# Mutating a nanobody against a DUF1027 domain-containing protein

Target, a DUF1027 domain-containing protein from the Terrabacteria group: MIIETEVGSFEIVKNYRDAFDITKFVERYVDVAFDRYTYIVGDMASDILRLRGFSQDPKGVNGYKKIPDYINESCNHNCPFYVLKRIKKEQVKV

Starting nanobody, numbered sequentially along the chain: QVQLQESGGGLVQAGGSLRLSCAASGNRLSRFANGWYRQAPGKERELVAGIRRKGETNYADSVKGRFTISRDNAKNTVYLQMNSLKPEDTAVYYCAVTVLLRSSSGEPLNYWGQGTQVTVSS

This is the structural model for those sequences.
């Protein structure tokens, strides 16, 4: 599913246990923290939405290949989570 | 939970002015696109004015130069200044917060106020 929001256009790559809430996502989004990242992971590990950015560079400290390890460490007891991939605006077909 | 309350509607003579207000709770309006819509009897709801998160505005052709949208982030309130009112502007005016602008599989997602009546007499 592809969405356009005030903070960017995204593909919802994963939405485990229907975790994605667009209103809360946009409320928590901070431009300087997330604009540089291609991937954004949201999780509900402590019943509060937490956002984390991951880059398209797989070898970096914040590389997207770290997402599974992040989820395993942060999402104890099968917590709801989602993964968004930032896309270019012209890729959103209406 | 987002809640929107419009105020400032009423009866006004043609050529007059009104200022609508939309106070929001449960969200920060500055994080979203905001808009004013109107619906006259027997017609579909139409966008009148919009303001983007970063402040860019847009207007329906029928109101350009007469209506101005603005936002006061400290008061969490969006305004519609309506000048040079015409009988054709008679409608229920709705404040909206847009959380989903577009999607590949669904309609835009808006939160709506209850509406405020504007009646312009000739």
């Amino acid at each position: 599913m592809i969405i356009e929001t005030e903070v960017g256009s995204f593909e919802i790559v994963k939405n485990y246990r229907d975790a994605f809430d667009i209103t809360k996502f946009v409320e928590r989004y901070v431009d300087v923290a997330f604009d540089r990242y291609t991937y954004i992971v949201g999780d509900m590990a402590s019943d509060i939405l937490r956002l984390r950015g991951f880059s398209q560079d797989p070898k970096g400290v914040n590389g997207y290949k770290k997402i599974p390890d992040y989820i395993n460490e942060s999402c104890n007891h099968n917590c709801p989570f989602y993964v968004l991939k930032r896309i270019k605006k012209e890729q959103v077909k209406v | 939970q987002v809640q929107l309350q419009e105020s400032g509607g009423g009866l006004v003579q043609a050529g007059g002015s009104l200022r609508l207000s939309c106070a929001a709770s449960g969200n920060r309006l500055s994080r979203f696109a905001n808009g004013w819509y109107r619906q006259a009897p027997g017609k579909e709801r139409e966008l009148v004015a919009g303001i983007r998160r970063k402040g860019e505005t847009n207007y329906a052709d029928s109101v350009k130069g007469r209506f101005t949208i603005s936002r006061d982030n400290a008061k969490n309130t969006v305004y519609l200044q309506m000048n040079s009112l015409k009988p054709e502007d008679t409608a229920v005016y709705y404040c909206a917060v847009t959380v989903l602008l577009r999607s590949s599989s669904g309609e835009p997602l808006n939160y709506w106020g209850q509406g405020t009546q504007v009646t312009v007499s000739s």

All structures and binding effects described here come from computational prediction, not from experiment.

## R53L and Y111F

The first mutant, R53L with Y111F, gives a large predicted loss. In the starting nanobody, R53 of CDR2 hydrogen-bonds to target E6 and forms a salt bridge with target D31, while Y111 of CDR3 hydrogen-bonds to target T23. Both replacements remove polar side-chain groups, and the mutant cannot be placed reliably on the target. The starting design remains the incumbent.

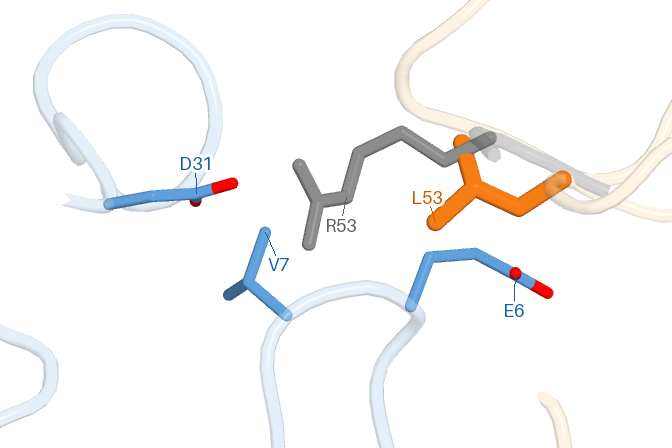
R53L beside target E6, V7 and D31, with the old side chain gray, the new one orange and target residues blue. Dashes in these pictures mark polar contacts in a single prediction; a bond that most other predictions lack is treated as absent in the text.

## R31Y, A33Y and L101I

Together, R31Y, A33Y and L101I are predicted to strengthen binding. In CDR1, position 31 trades a hydrogen bond to the backbone of target Y29 for contact with target E27, and Y33 sets a larger side chain against target E6. In CDR3, I101 preserves the leucine's contacts with target E4, T5 and E6. Binder R53 also exchanges one hydrogen bond to target E6 for bonds to the backbone of target V26 and Y29. No single mutation can be credited, and all three enter the incumbent.

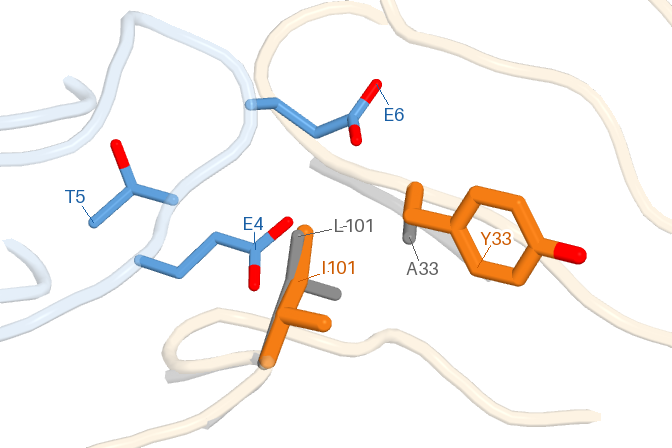
L101I and A33Y beside target E4, T5 and E6.

## Y111W

Y111W is expected to enhance affinity. The incumbent's tyrosine now only grazes target T23, whereas tryptophan rests against it, probably because its larger ring system reaches more of that helix. Binder Y33 and R52 also gain contacts with target V94 and Q91, respectively. The mutation is carried forward.

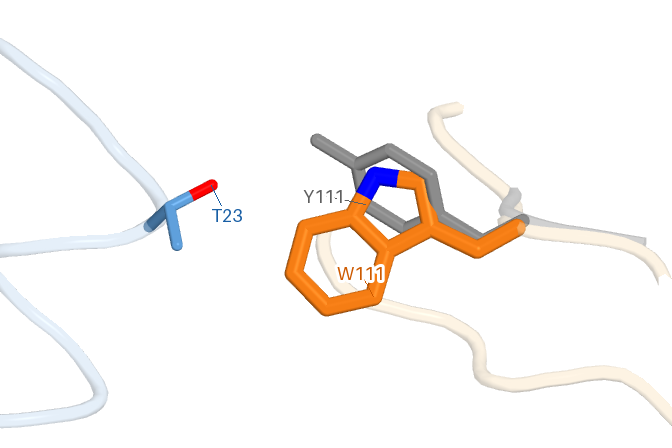
Y111W beside target T23.

## Y33I, S103M and S104F

With Y33I, S103M and S104F, predicted binding is greatly reduced. I33 no longer reaches target V94. In CDR3, M103 meets target M1, but F104 loses both hydrogen bonds that serine made to target I2, plausibly loosening the loop's hold on that strand. The incumbent stays.

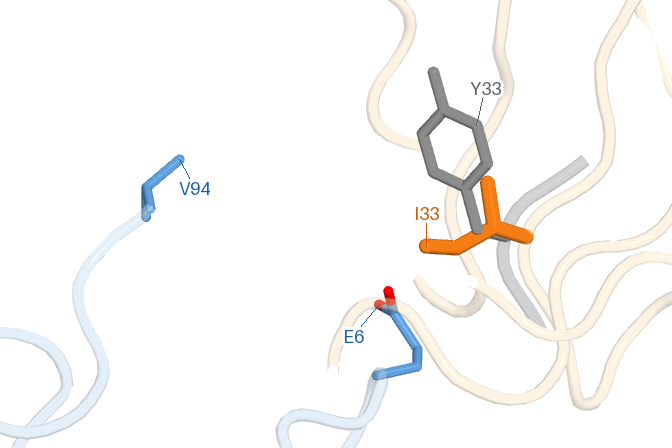
Y33I beside target E6 and V94.

## E56S, L100I and S103I

Combining E56S, L100I and S103I is predicted to weaken binding severely. The isoleucines add contacts, I100 with target I22 and I103 with target M1 and I3. In CDR2, however, the short S56 loses glutamate's hydrogen bond to target Q91, and R52 lets go of target Q91 and V92. The added hydrophobic contact apparently cannot compensate, and the mutant is dropped.

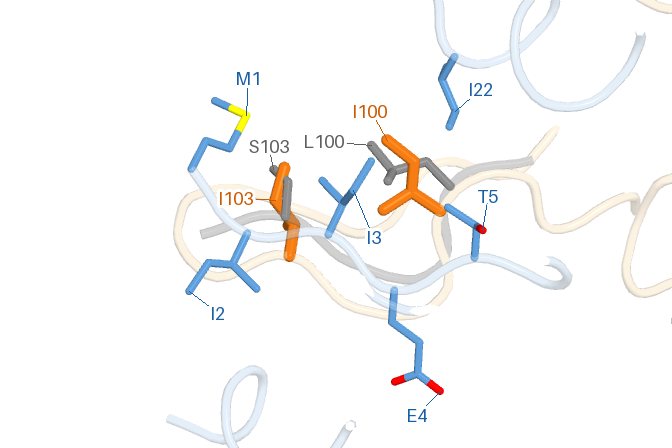
L100I and S103I beside target M1, I2, I3, E4, T5 and I22.

## R53G, L100M and S104R

Predicted affinity is far lower for R53G, L100M and S104R. Glycine removes the side chain that links target V7, V26, Y29 and D31. The other mutations replace a leucine lying against target I3 and a serine bonded to target I2. No dependable complex emerges, so the incumbent stands.

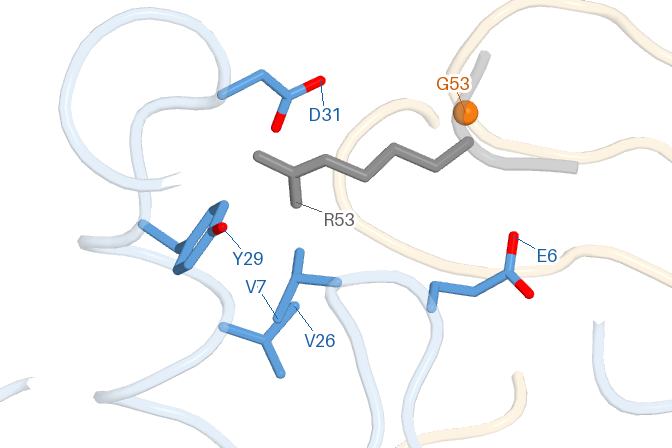
R53G, overlaid on the incumbent's pose, beside target E6, V7, V26, Y29 and D31.

## P108E and L109Y

The CDR3 pair P108E and L109Y brings a predicted gain. Y109 settles against target I22, which leucine only brushed, while neither residue at 108 contacts the target consistently. The added packing may help, as may an altered loop shape once proline is gone. Both mutations join the incumbent.

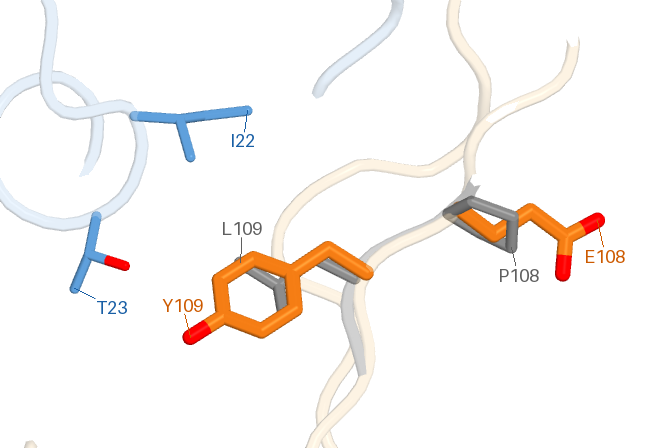
L109Y and P108E near target I22 and T23.

## E56K and Y109R

E56K with Y109R is expected to reduce affinity. Lysine reverses the charge at 56 and forfeits the hydrogen bond to target Q91, while arginine makes only glancing contact with the hydrophobic target I22. Either could contribute, and neither is kept.

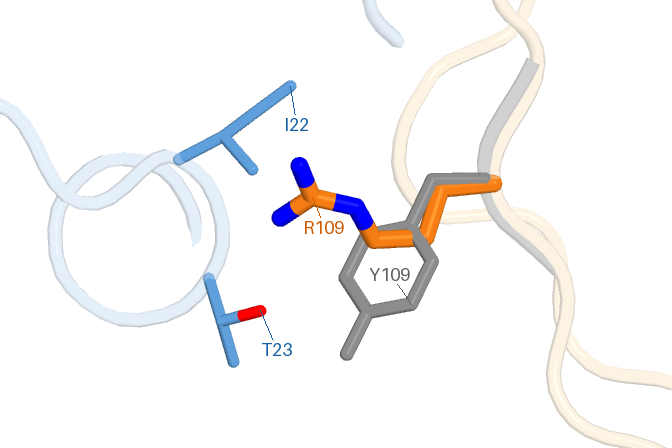
Y109R near target I22 and T23.

## F32W, R53K and S105N

The mutant carrying F32W, R53K and S105N shows a large predicted loss. Tryptophan enlarges a CDR1 ring already resting on target V26 and E27, lysine keeps the charge at 53 but offers fewer hydrogen-bond donors, and S105N alters a residue with little target contact. The model finds no trustworthy arrangement, leaving the cause open and the incumbent in place.

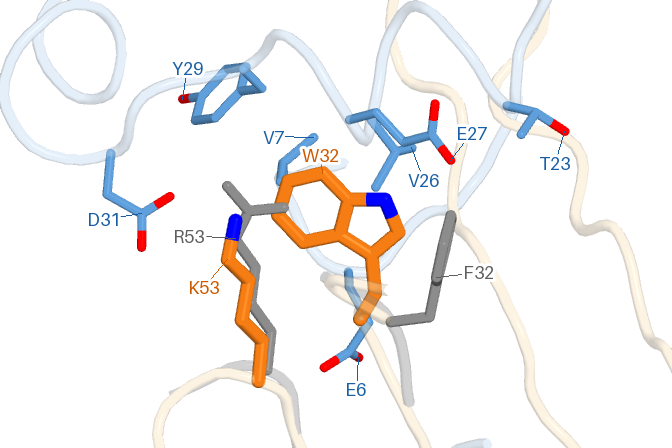
R53K and F32W, overlaid on the incumbent's pose, beside target E6, V26, E27, Y29 and D31.

## S103T

S103T alone is predicted to weaken binding. Serine skims target M1, I2 and I3, and threonine makes firmer contact with target M1. The contacts do not explain the result, although this loop position may have little room for anything larger. Serine is retained.

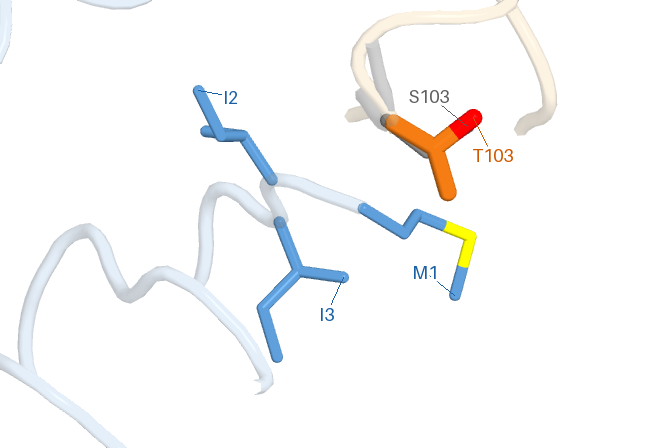
S103T beside target M1, I2 and I3.

## F32L, Y33F and T98I

With F32L, Y33F and T98I, predicted affinity is much lower. F33 keeps the tyrosine's contacts, and position 98 stays marginal. The smaller L32 holds target V26 but loses target E27, while binder V99 and W111 both lose target T23. A poorer fit along this helix is a likely cause, and the incumbent is kept.

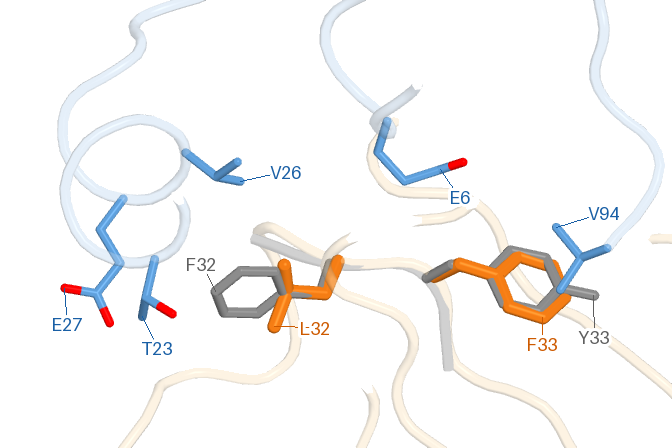
F32L and Y33F beside target E6, T23, V26, E27 and V94.

## L29I and Y109L

For L29I with Y109L, predicted binding is improved. Binder position 29, in CDR1, has no lasting target contact either way, and the restored L109 only brushes target I22. The contacts offer no explanation, but the gain suggests that a ring at 109 is dispensable. This mutant becomes the incumbent.

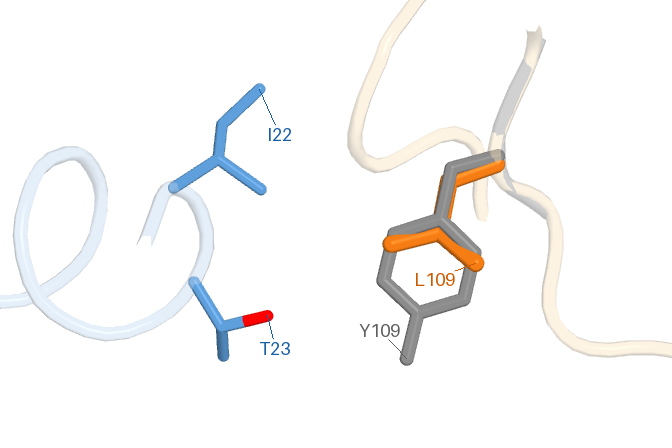
Y109L near target I22 and T23.

## S103W

S103W is expected to reduce affinity sharply. Tryptophan gains a backbone hydrogen bond to target I2 and lies against target I2 and K89. Yet binder F32, Y33 and R52 lose contact with target E27, V94 and Q91, respectively, suggesting that the bulky ring disturbs the wider interface. Serine stays.

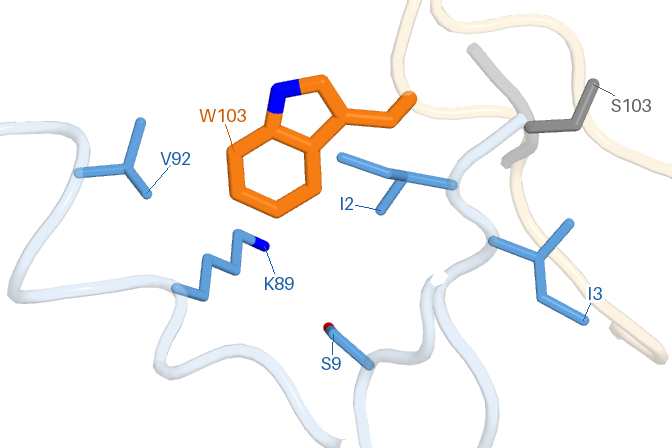
S103W beside target I2, I3, S9, K89 and V92.

## R53K and S103M

Pairing R53K with S103M produces a large predicted loss. Lysine keeps the salt bridge to target D31 and the hydrogen bonds to target E6 and Y29, but loses target V7 and V26. Charge alone does not seem to reproduce the contacts of arginine's broad guanidinium group. M103, which meets target M1 and I3, may share responsibility. Neither is adopted.

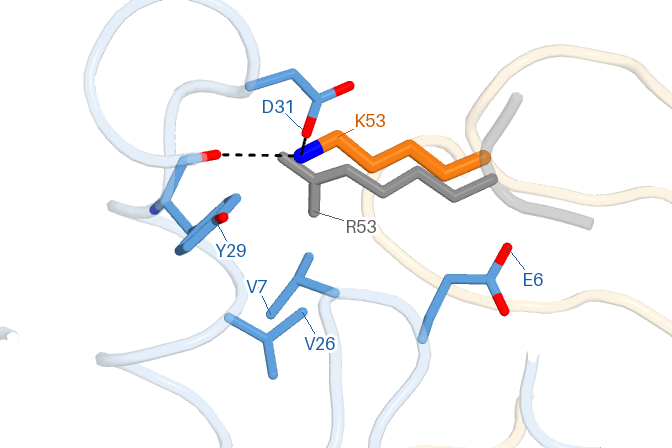
R53K beside target E6, V7, V26, Y29 and D31.

## L100K

L100K lowers predicted affinity. Leucine spans target I3 and I22, whereas lysine retains only the latter, and binder Y33 and R52 lose contacts near the target's C-terminus. A charged side chain probably suits this hydrophobic patch poorly, and leucine remains.

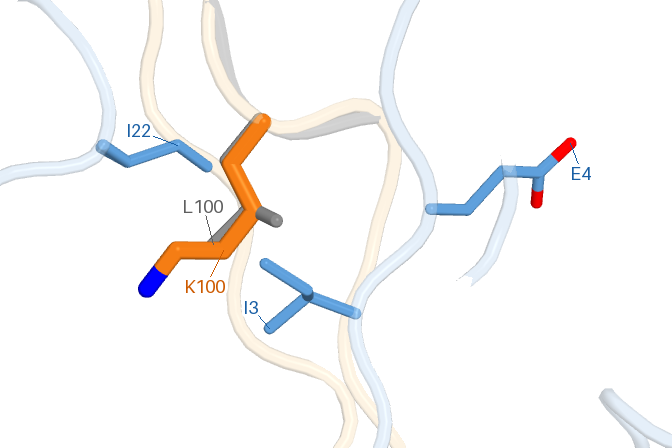
L100K beside target I3, E4 and I22.

## R53N and I101R

R53N and I101R together are predicted to weaken binding greatly. The short, neutral N53 holds only target E6. R101 gains a salt bridge to target E4 but gives up the isoleucine's packing against target T5, V92 and V94, and the nanobody shifts on the target. The new charge pair appears a poor exchange for these losses, and the incumbent stands.

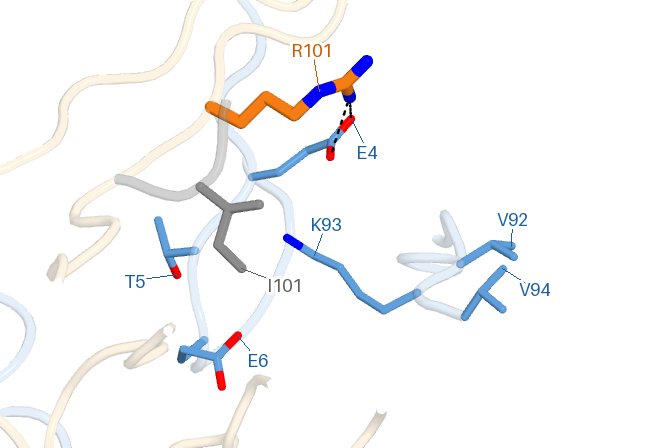
I101R beside target E4, T5, E6, V92, K93 and V94.

## S103D

With S103D, predicted binding is reduced. Aspartate brings a charge against the hydrophobic target M1 and I3, while binder R52 and E56 lose their hold on target Q91 and V92. Since neutral replacements also bring predicted losses, size may matter more here than charge. The mutation is discarded.

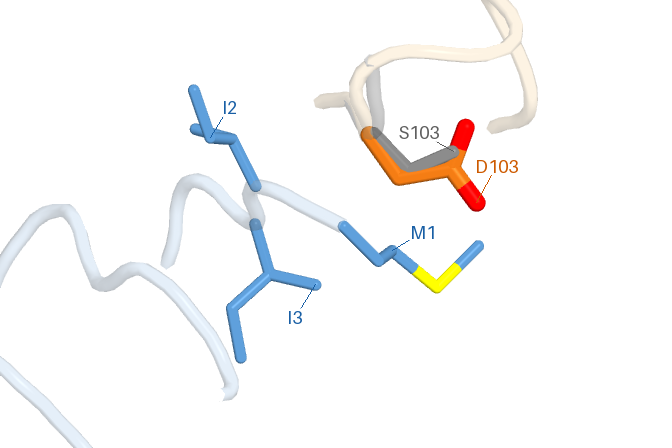
S103D beside target M1, I2 and I3.

## Y33D, T98R and I101S

The combination Y33D, T98R and I101S gives a large predicted loss. D33 would put a negative charge beside target E6, R98 adds bulk near target V94, and S101 removes hydrophobic surface that covered target T5, V92 and V94. These explanations are tentative because no reliable complex is predicted. The incumbent is unchanged.

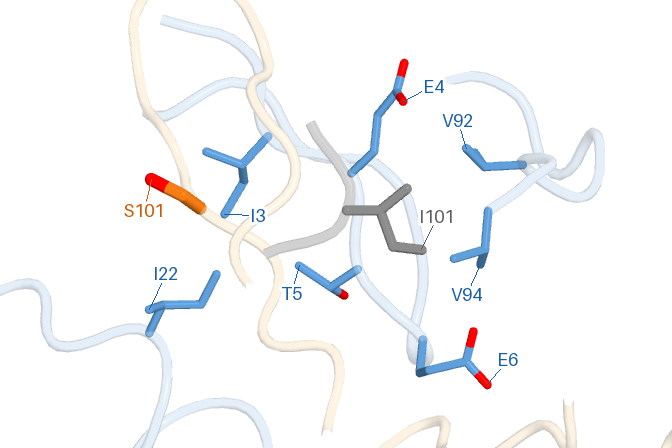
I101S, overlaid on the incumbent's pose, beside target E4, T5, E6, V92 and V94.

## Y33F and L100I

Y33F with L100I is expected to reduce affinity. F33, lacking the hydroxyl, keeps target E6 but here loses target V94. I100 branches closer to the backbone than leucine and loses target I3. Even conservative changes seem able to upset the fit, and neither is retained.

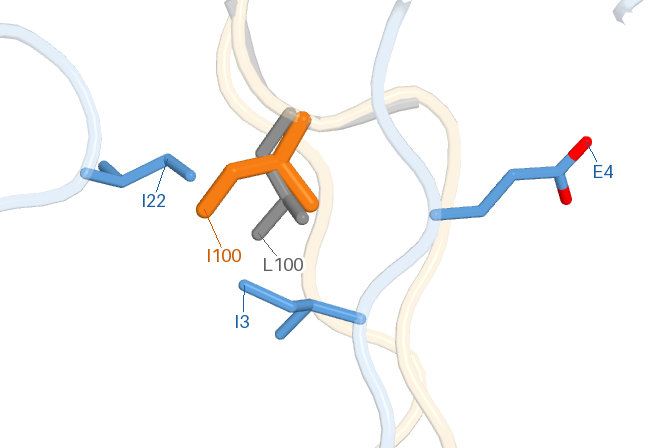
L100I beside target I3, E4 and I22.

## The final design

The best design is the incumbent established by L29I and Y109L. It differs from the start by L29I, R31Y, A33Y, L101I, P108E and Y111W, with a confidently modelled interface and much higher predicted affinity.

Final sequence: QVQLQESGGGLVQAGGSLRLSCAASGNRISYFYNGWYRQAPGKERELVAGIRRKGETNYADSVKGRFTISRDNAKNTVYLQMNSLKPEDTAVYYCAVTVLIRSSSGEELNWWGQGTQVTVSS

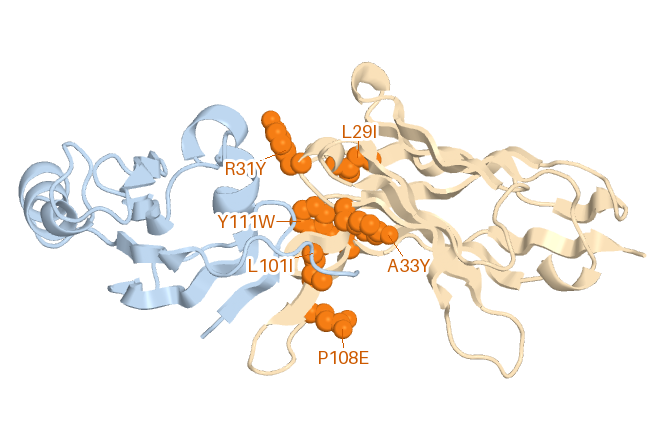
The final complex, with the target pale blue, the binder pale orange and side chains that differ from the start as orange spheres.

## What this target wants from a binder

The predictions favor a CDR3 that pairs with the target's N-terminal strand, through backbone hydrogen bonds from binder I101 and R102 to target E4 and from binder S104 to target I2. Hydrophobic side chains support this pairing: leucine at 100 between target I3 and I22, and isoleucine at 101 against target T5, V92 and V94. Serine is preferred at 103, where every larger residue tested accompanies a predicted loss.

Aromatic residues are favored on the target helix, with binder Y31 and F32 at target E27 and binder W111 at target T23. Binder Y33 spans target E6 and V94. Of these, only W111 is tested alone.

CDR2 supplies the polar anchors. Binder R52, R53 and K54 form salt bridges with target E6, D31 and D35, respectively, and binder E56 hydrogen-bonds to target Q91. Every mutant lacking R53 shows a large predicted loss, though each carries other mutations too.

The predictions therefore argue against replacing R53, enlarging position 103, putting charged or small polar residues at 100 and 101, or gaining one local contact at the expense of several elsewhere.